Nanobody design against a Streptomyces Imm35 domain protein

A tryptophan on a helix is the most distinctive residue of this site, on an Immunity protein 35 domain-containing protein from Streptomyces. Structures and changes in binding here are computed, not measured in a laboratory.

Target sequence: MLSKEEALDFAAALLRRVYPEKTDSLVMVPEKCVEYAYGWAIAFDWKEHIETGDWLLSPITSVVIVPHDGGKAHFPPSVLPVDDYMHRRASGDWPPKE

Starting nanobody: QVQLAESGGGLVQAGGSLRLSCAASGRTDSISAMGWFRQAPGKERDFVAGIRVSDGSTYYADSVKGRFTITRDNYKNTLYLQMDSLKPEDTAVYYCKGRVIYGSHGFSYHVWGQGTLVTVSS

The two are predicted to dock like this:
């Protein structure tokens, strides 16, 4: 089972890799992070969005999934609410039937 | 999930008018903001106009202020862009964009439509 602090570190590493040009803008948001049976949903934001309130400067997706099972940190699918995705992964009901 | 589909593009003479529509489908009650962007050939995608759903506040790029009007029909979940006094430099593919906030914890993502072409002839 990953701690919140460990999950934040894994998520930040993914975000720096995916958005290397935004490393200085990255702000982790521990107070919005949520633990599920499958893993952590880790919230983040961009400094520019926080400073201005301009939604156009907000992240394209504001959450990273960090599995408890040792799987890679990743972005959730946009087709499902995060709760639904995390429950499906925990129950082994993933990927969805075509 | 939210899908956006633009329509209403076409060919119009300079000085004319055109109205674009962006129909939202899916979990549309989760949309927090919407906007229009445009991309002229060989250029980056530029902001045109936006609306915040919570209070209806609107905002515009300087280049379109006074000529373009953004509105949203909450019942139909459709975003509109009324474009008046069109100029050749308004020629572009126009894209609808939305920000979706979902779940009790407030996670968010952006979504784009596929675009609609507007050509303004001189």
């Amino acid at each position: 089972m990953l701690s919140k602090e460990e999950a934040l570190d894994f998520a930040a590493a993914l975000l720096r890799r995916v958005y290397p040009e935004k490393t200085d803008s990255l702000v982790m948001v521990p107070e919005k992070c949520v633990e599920y049976a499958y893993g952590w949903a880790i919230a983040f934001d961009w400094k520019e969005h926080i400073e201005t309130g301009d939604w156009l400067l907000s992240p394209i997706t504001s959450v990273v999934i960090v599995p408890h099972d040792g799987g890679k940190a990743h972005f959730p699918p946009s087709v499902l609410p995060v709760d639904d995705y995390m429950h499906r992964r925990a129950s082994g009901d993933w990927p969805p039937k075509e | 999930q939210v899908q956006l589909a633009e329509s209403g593009g076409g060919l119009v003479q300079a000085g004319g008018s055109l109205r674009l529509s962006c129909a939202a489908s899916g979990r549309t009650d989760s949309i927090s903001a919407m906007g229009w962007f445009r991309q002229a050939p060989g250029k980056e995608r530029d902001f045109v106009a936006g609306i915040r759903v919570s209070d209806g506040s609107t905002y515009y790029a300087d280049s379109v202020k006074g000529r373009f009007t953004i509105t949203r029909d909450n019942y139909k979940n459709t975003l509109y862009l009324q474009m008046d006094s069109l100029k050749p430099e308004d020629t572009a593919v126009y894209y609808c964009k939305g920000r979706v906030i979902y779940g009790s914890h407030g996670f968010s993502y952006h979504v784009w439509g596929q675009g609609t072409l507007v050509t303004v002839s001189s």

That tryptophan is target W55, and the site extends over a loop containing S58 to S62 and a nonpolar patch including V34, A41, V63 and V82. Numbering is sequential along each chain, with no antibody scheme. Mutations are always in the nanobody, and each round is compared with the parent, the best design so far.

Round 1. What follows from F107A+H110N, both in CDR3? Prediction: Binding is greatly reduced, and no reliable complex emerges. In the parent, F107 rests on target V34, A41, V63 and V82, while H110 hydrogen-bonds to target S58, P59 and I60. Smaller side chains probably weaken these holds, though their effects cannot be separated.

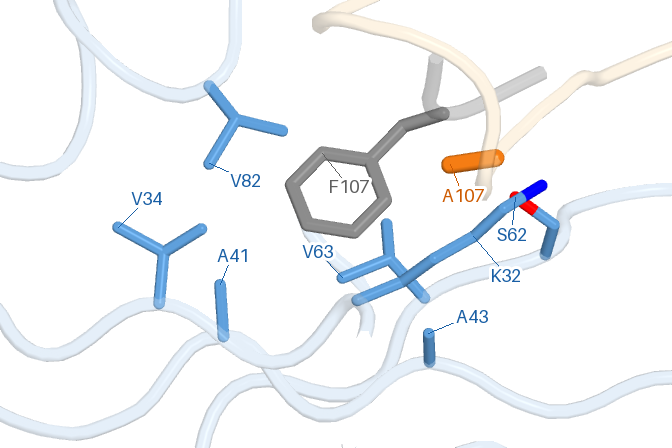
F107A laid onto the parent's pose near target V34, A41, V63 and V82, with the old side chain gray, the new one orange and target residues blue. Here and below, any dashes link polar atoms that lie close in one sampled model; the text follows the consensus of the predictions, so the two can differ.

Round 2. How does G35R+F107Y, in CDR1 and CDR3, fare? Prediction: The calculation disfavors it. R35 outreaches glycine, forming a salt bridge with target D54 and touching W55 and L56. Y107 hydrogen-bonds to the target K32 backbone and trades V34 for A43. However, nanobody F47 leaves target L56 and nanobody R99 loses its bond to target S58, suggesting that the gains disturb the surrounding fit.

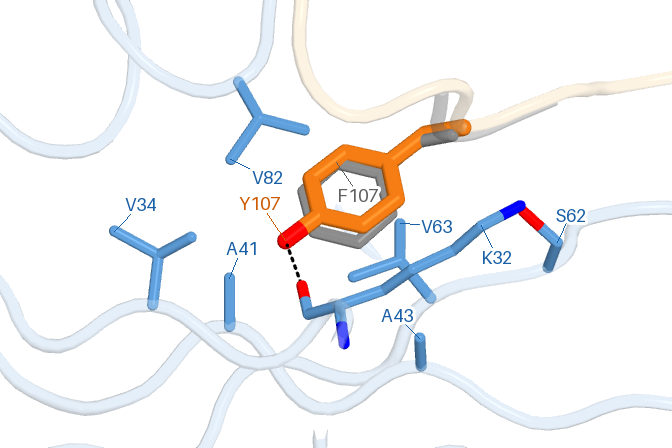
F107Y near target K32, V34, A41, A43, V63 and V82.

Round 3. What does Y59F+Y102L do in CDR2 and CDR3? Prediction: Binding is sharply reduced. Without its hydroxyl, nanobody position 59 loses its hydrogen bond to target W55. L102 only grazes target S78, whereas the tyrosine ring lay against P81 and V82. Either loss could be responsible.

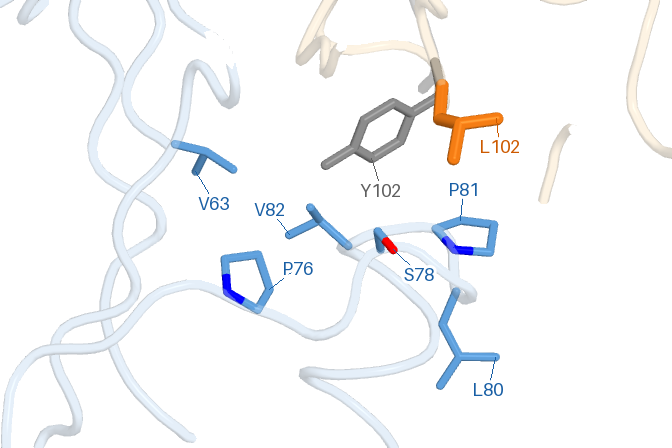
Y102L near target S78, P81 and V82.

Round 4. What about D55G+R99F, in CDR2 and CDR3? Prediction: Binding is improved, and this design becomes the parent. Nanobody position 55 makes no lasting target contact before or after. F99 gives up arginine's hydrogen bond to target S58 but lies against both S58 and W55. An uncharged ring may suit the tryptophan better, although D55G could contribute indirectly.

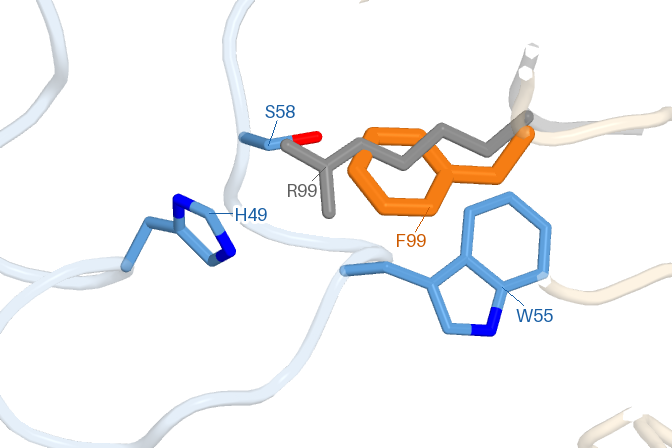
R99F beside target H49, W55 and S58.

Round 5. How does the new parent respond to Y59E+F107L? Prediction: The pair is strongly disfavored, with no dependable binding pose. Glutamate puts a charge where nanobody Y59 bonded to target W55, and leucine replaces the ring on target A41, V63 and V82. Both plausibly fit less well.

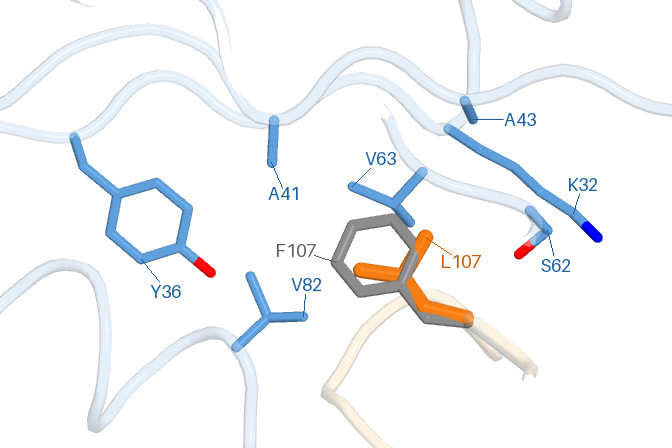
F107L near target A41, V63 and V82.

Round 6. Where does G35A+F107W lead? Prediction: It is favored by the calculation, and both mutations are carried forward. Alanine's methyl group meets target W55, which glycine hardly reached. W107 keeps target A41, V63 and V82, adds V34 and Y36, and hydrogen-bonds to the K32 backbone. The larger ring seems to offer nonpolar coverage along with an NH donor, but this round cannot divide the credit.

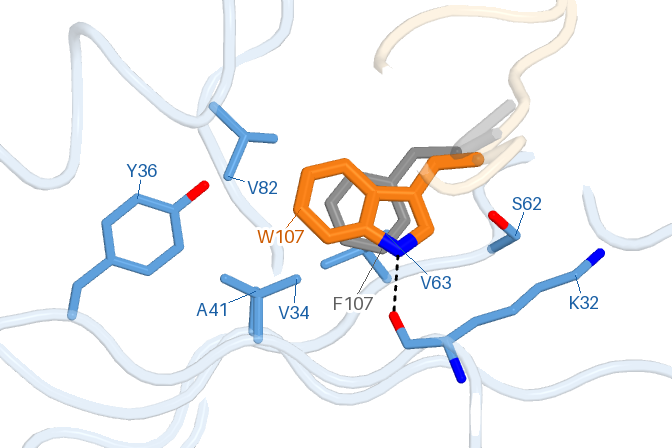
F107W among target K32, V34, Y36, A41, V63 and V82.

Round 7. What is the effect of A33L alone, in CDR1? Prediction: Binding is greatly reduced. Leucine touches target W55 just as alanine did. Elsewhere, nanobody F99 gains contact with target S58, and nanobody R52 loses a bond to target G53. These shifts explain little, but there may be room for only a small side chain here.

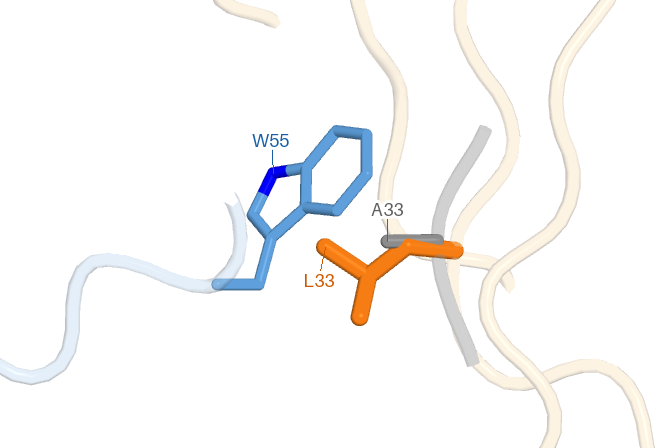
A33L beside target W55.

Round 8. How does R52E+W107F, in CDR2 and CDR3, compare? Prediction: The calculation strongly disfavors it. E52 only brushes target W55 and lacks arginine's hydrogen bond to the G53 backbone. F107 keeps most nonpolar contacts but loses target Y36 and the K32 bond, while nanobody Y102 shifts from target V82 to P81. Negative charge near target D54 might add a penalty.

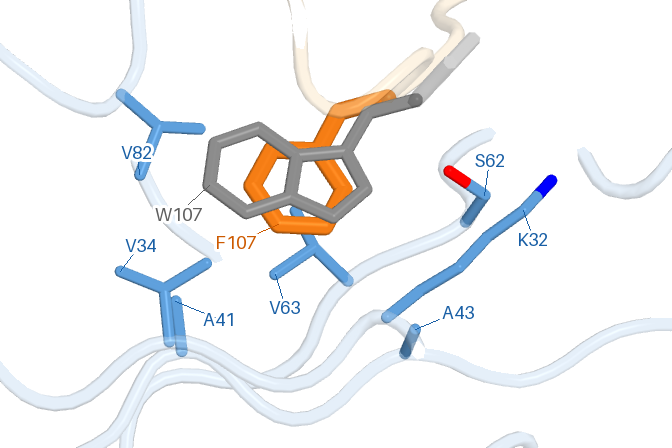
W107F near target K32, V34, A41, V63 and V82.

Round 9. What happens with M34T+H110V, in CDR1 and CDR3? Prediction: Binding is heavily reduced, and the model cannot place the nanobody reliably. Nanobody M34 scarcely meets target W55, but this position usually supports the domain's core. Valine cannot make histidine's side-chain hydrogen bonds to the target loop, so either folding or recognition could suffer.

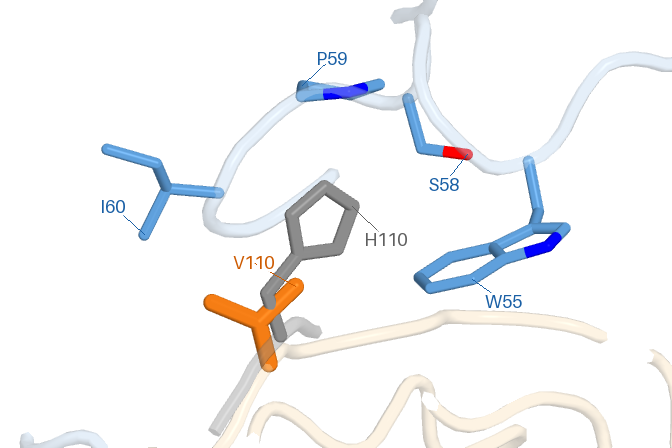
H110V near target W55, S58, P59 and I60.

Round 10. What comes of S108H+H110W in CDR3? Prediction: This pair is strongly disfavored. H108 retains the backbone bonds to target S62 and adds a bond to P59. W110 keeps its bonds to target P59 and I60 and reaches W55, but loses S58. Nanobody F37 and K97 part from target L56 and W55 respectively, suggesting that the added bulk displaces neighbors.

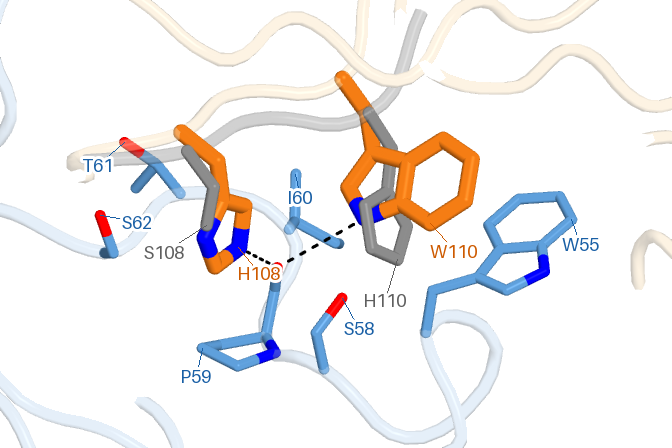
H110W+S108H along target W55, S58, P59, I60, T61 and S62.

Round 11. How does H110T fare by itself? Prediction: Binding is greatly reduced, with no trustworthy pose. This isolates the value of nanobody H110. Threonine can hydrogen-bond, but it is probably too short to bridge target S58 and the P59 backbone while covering the loop as the histidine ring does.

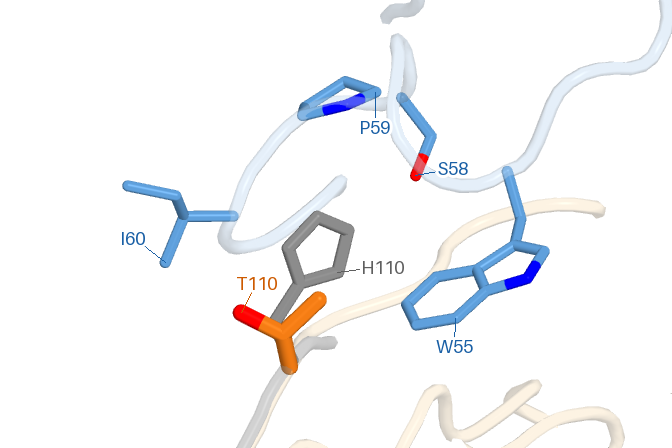
H110T laid onto the parent's pose near target S58, P59 and I60.

Round 12. What does R52K+H110N do? Prediction: Binding is sharply reduced. K52 lies against target W55 instead of bonding to G53. N110 keeps its contact and backbone pairing with target I60 but loses S58 and P59, and nanobody Q1 loses its bond to target L80. Given round 11, replacing histidine is the likelier cause.

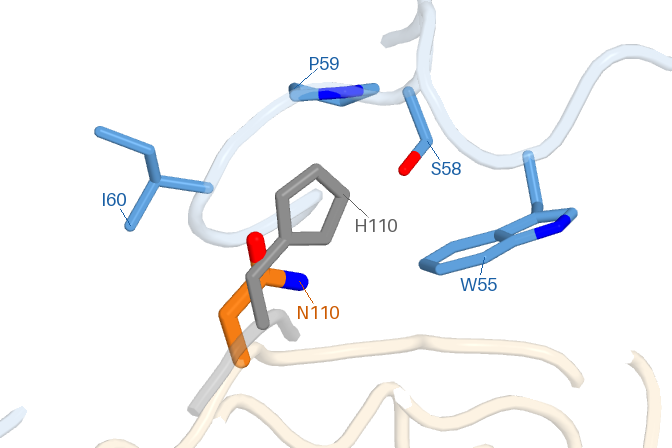
H110N near target S58, P59 and I60.

Round 13. What is the result of F99T+W107F in CDR3? Prediction: The calculation strongly disfavors it and finds no convincing complex. Threonine removes the ring beside target W55, while phenylalanine cannot donate a hydrogen bond to target K32. Two parts of the interface probably weaken together.

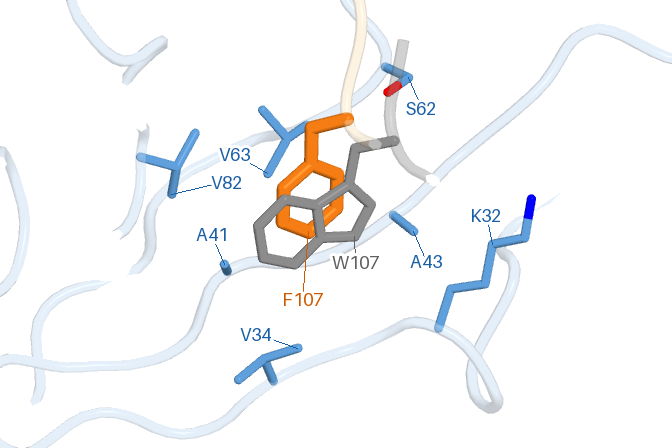
W107F beside target K32, V34, A41, V63 and V82.

Round 14. How about A35P+F99Y? Prediction: Binding is greatly reduced. Both new residues still touch target W55, and nanobody H110 joins them, but nanobody F47 and R52 lose target L56 and G53 respectively. Proline may distort the strand at position 35, or the added hydroxyl may fit poorly; the contacts do not settle which.

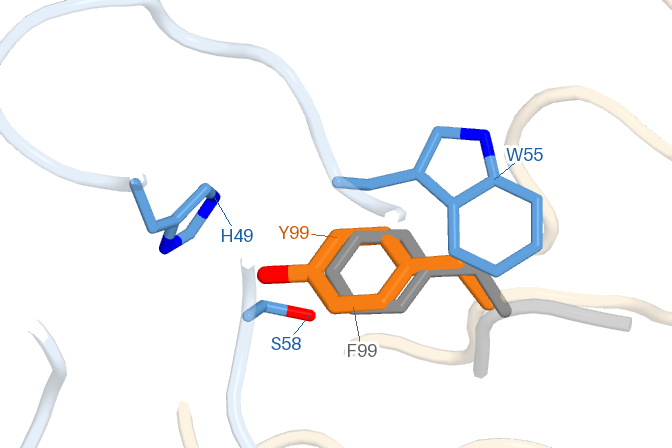
F99Y beside target H49, W55 and S58.

Round 15. What follows from F99D+W107F? Prediction: It is heavily disfavored, leaving the pose uncertain. Aspartate offers target W55 a short, negative side chain in place of a ring, probably a poor match. The accompanying loss of nanobody W107, with its bond to target K32, prevents assigning the effect to one position.

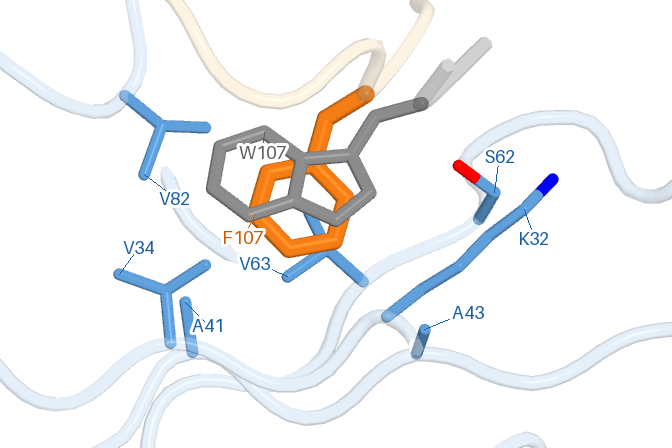
W107F near target K32, V34, A41 and V82.

Round 16. What does R52I do alone in CDR2? Prediction: Binding is improved, and I52 joins the parent. Isoleucine gives up the hydrogen bond to the target G53 backbone and only skims W55, so the contacts do not explain the gain. That bond appears dispensable and is unlikely to account for earlier losses by itself.

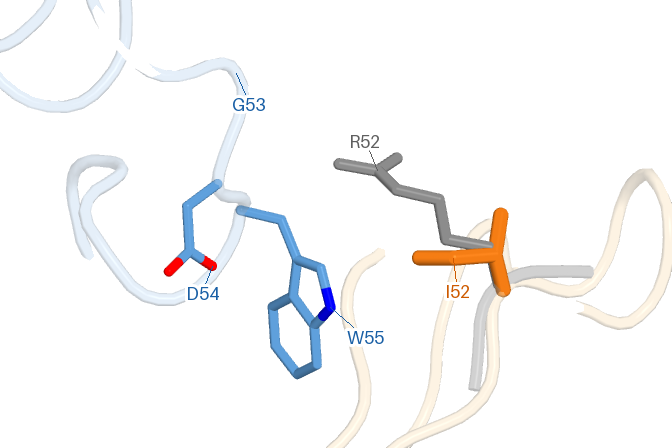
R52I near target G53, D54 and W55.

Round 17. How does W107F alone affect this parent? Prediction: Binding is reduced. F107 still covers target V34, A41, V63 and V82 but loses the K32 backbone bond, and nanobody H110 loses its bond to the target W55 backbone. Tryptophan's size and NH probably both help. The drop is milder than in rounds 8, 13 and 15, suggesting that the other mutations there added harm, although the parent differed.

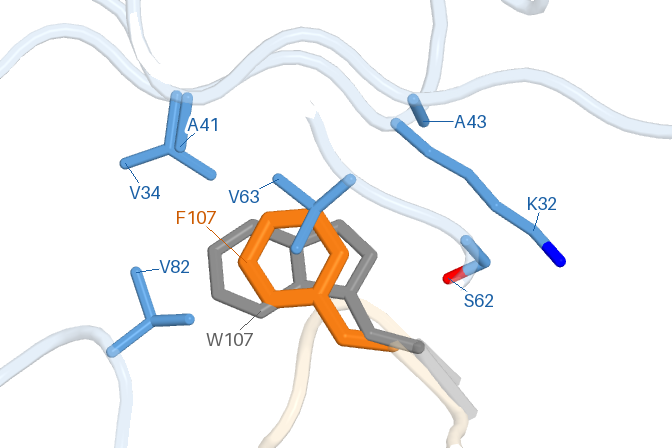
W107F against target K32, V34, A41, V63 and V82.

The best design is that of round 16, carrying G35A+R52I+D55G+R99F+F107W. Its predicted binding is greatly improved over the start, and its interface is modelled with confidence.

Final nanobody: QVQLAESGGGLVQAGGSLRLSCAASGRTDSISAMAWFRQAPGKERDFVAGIIVSGGSTYYADSVKGRFTITRDNYKNTLYLQMDSLKPEDTAVYYCKGFVIYGSHGWSYHVWGQGTLVTVSS

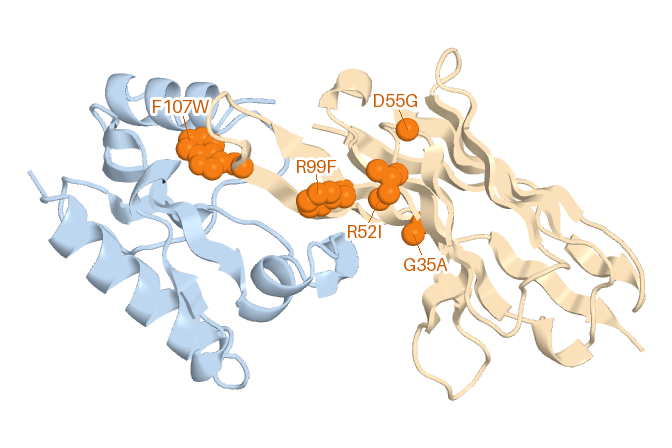
The final complex, with the target pale blue, the nanobody pale orange and side chains that differ from the start shown as orange spheres.

For this target, the predictions favor surrounding W55 with small nanobody side chains at 33 and 35, phenylalanine at 99, K97 and a hydrogen bond from Y59, while framework F37 and F47 cover target L56. At nanobody 52, isoleucine is favored over arginine. The target's nonpolar patch is best served by tryptophan at 107, which also bonds to the K32 backbone, with nanobody Y102 beside target V82. Along the target loop, the predictions favor histidine at 110 and keep backbone pairing from nanobody 108 and 110 to target S62 and I60.

The clearest things to avoid, by these calculations, are enlarging A33, replacing H110 and shrinking W107. Arginine or proline at 35, threonine, aspartate or tyrosine at 99, and replacements of Y59 or Y102 also appear in disfavored designs, though only alongside other mutations.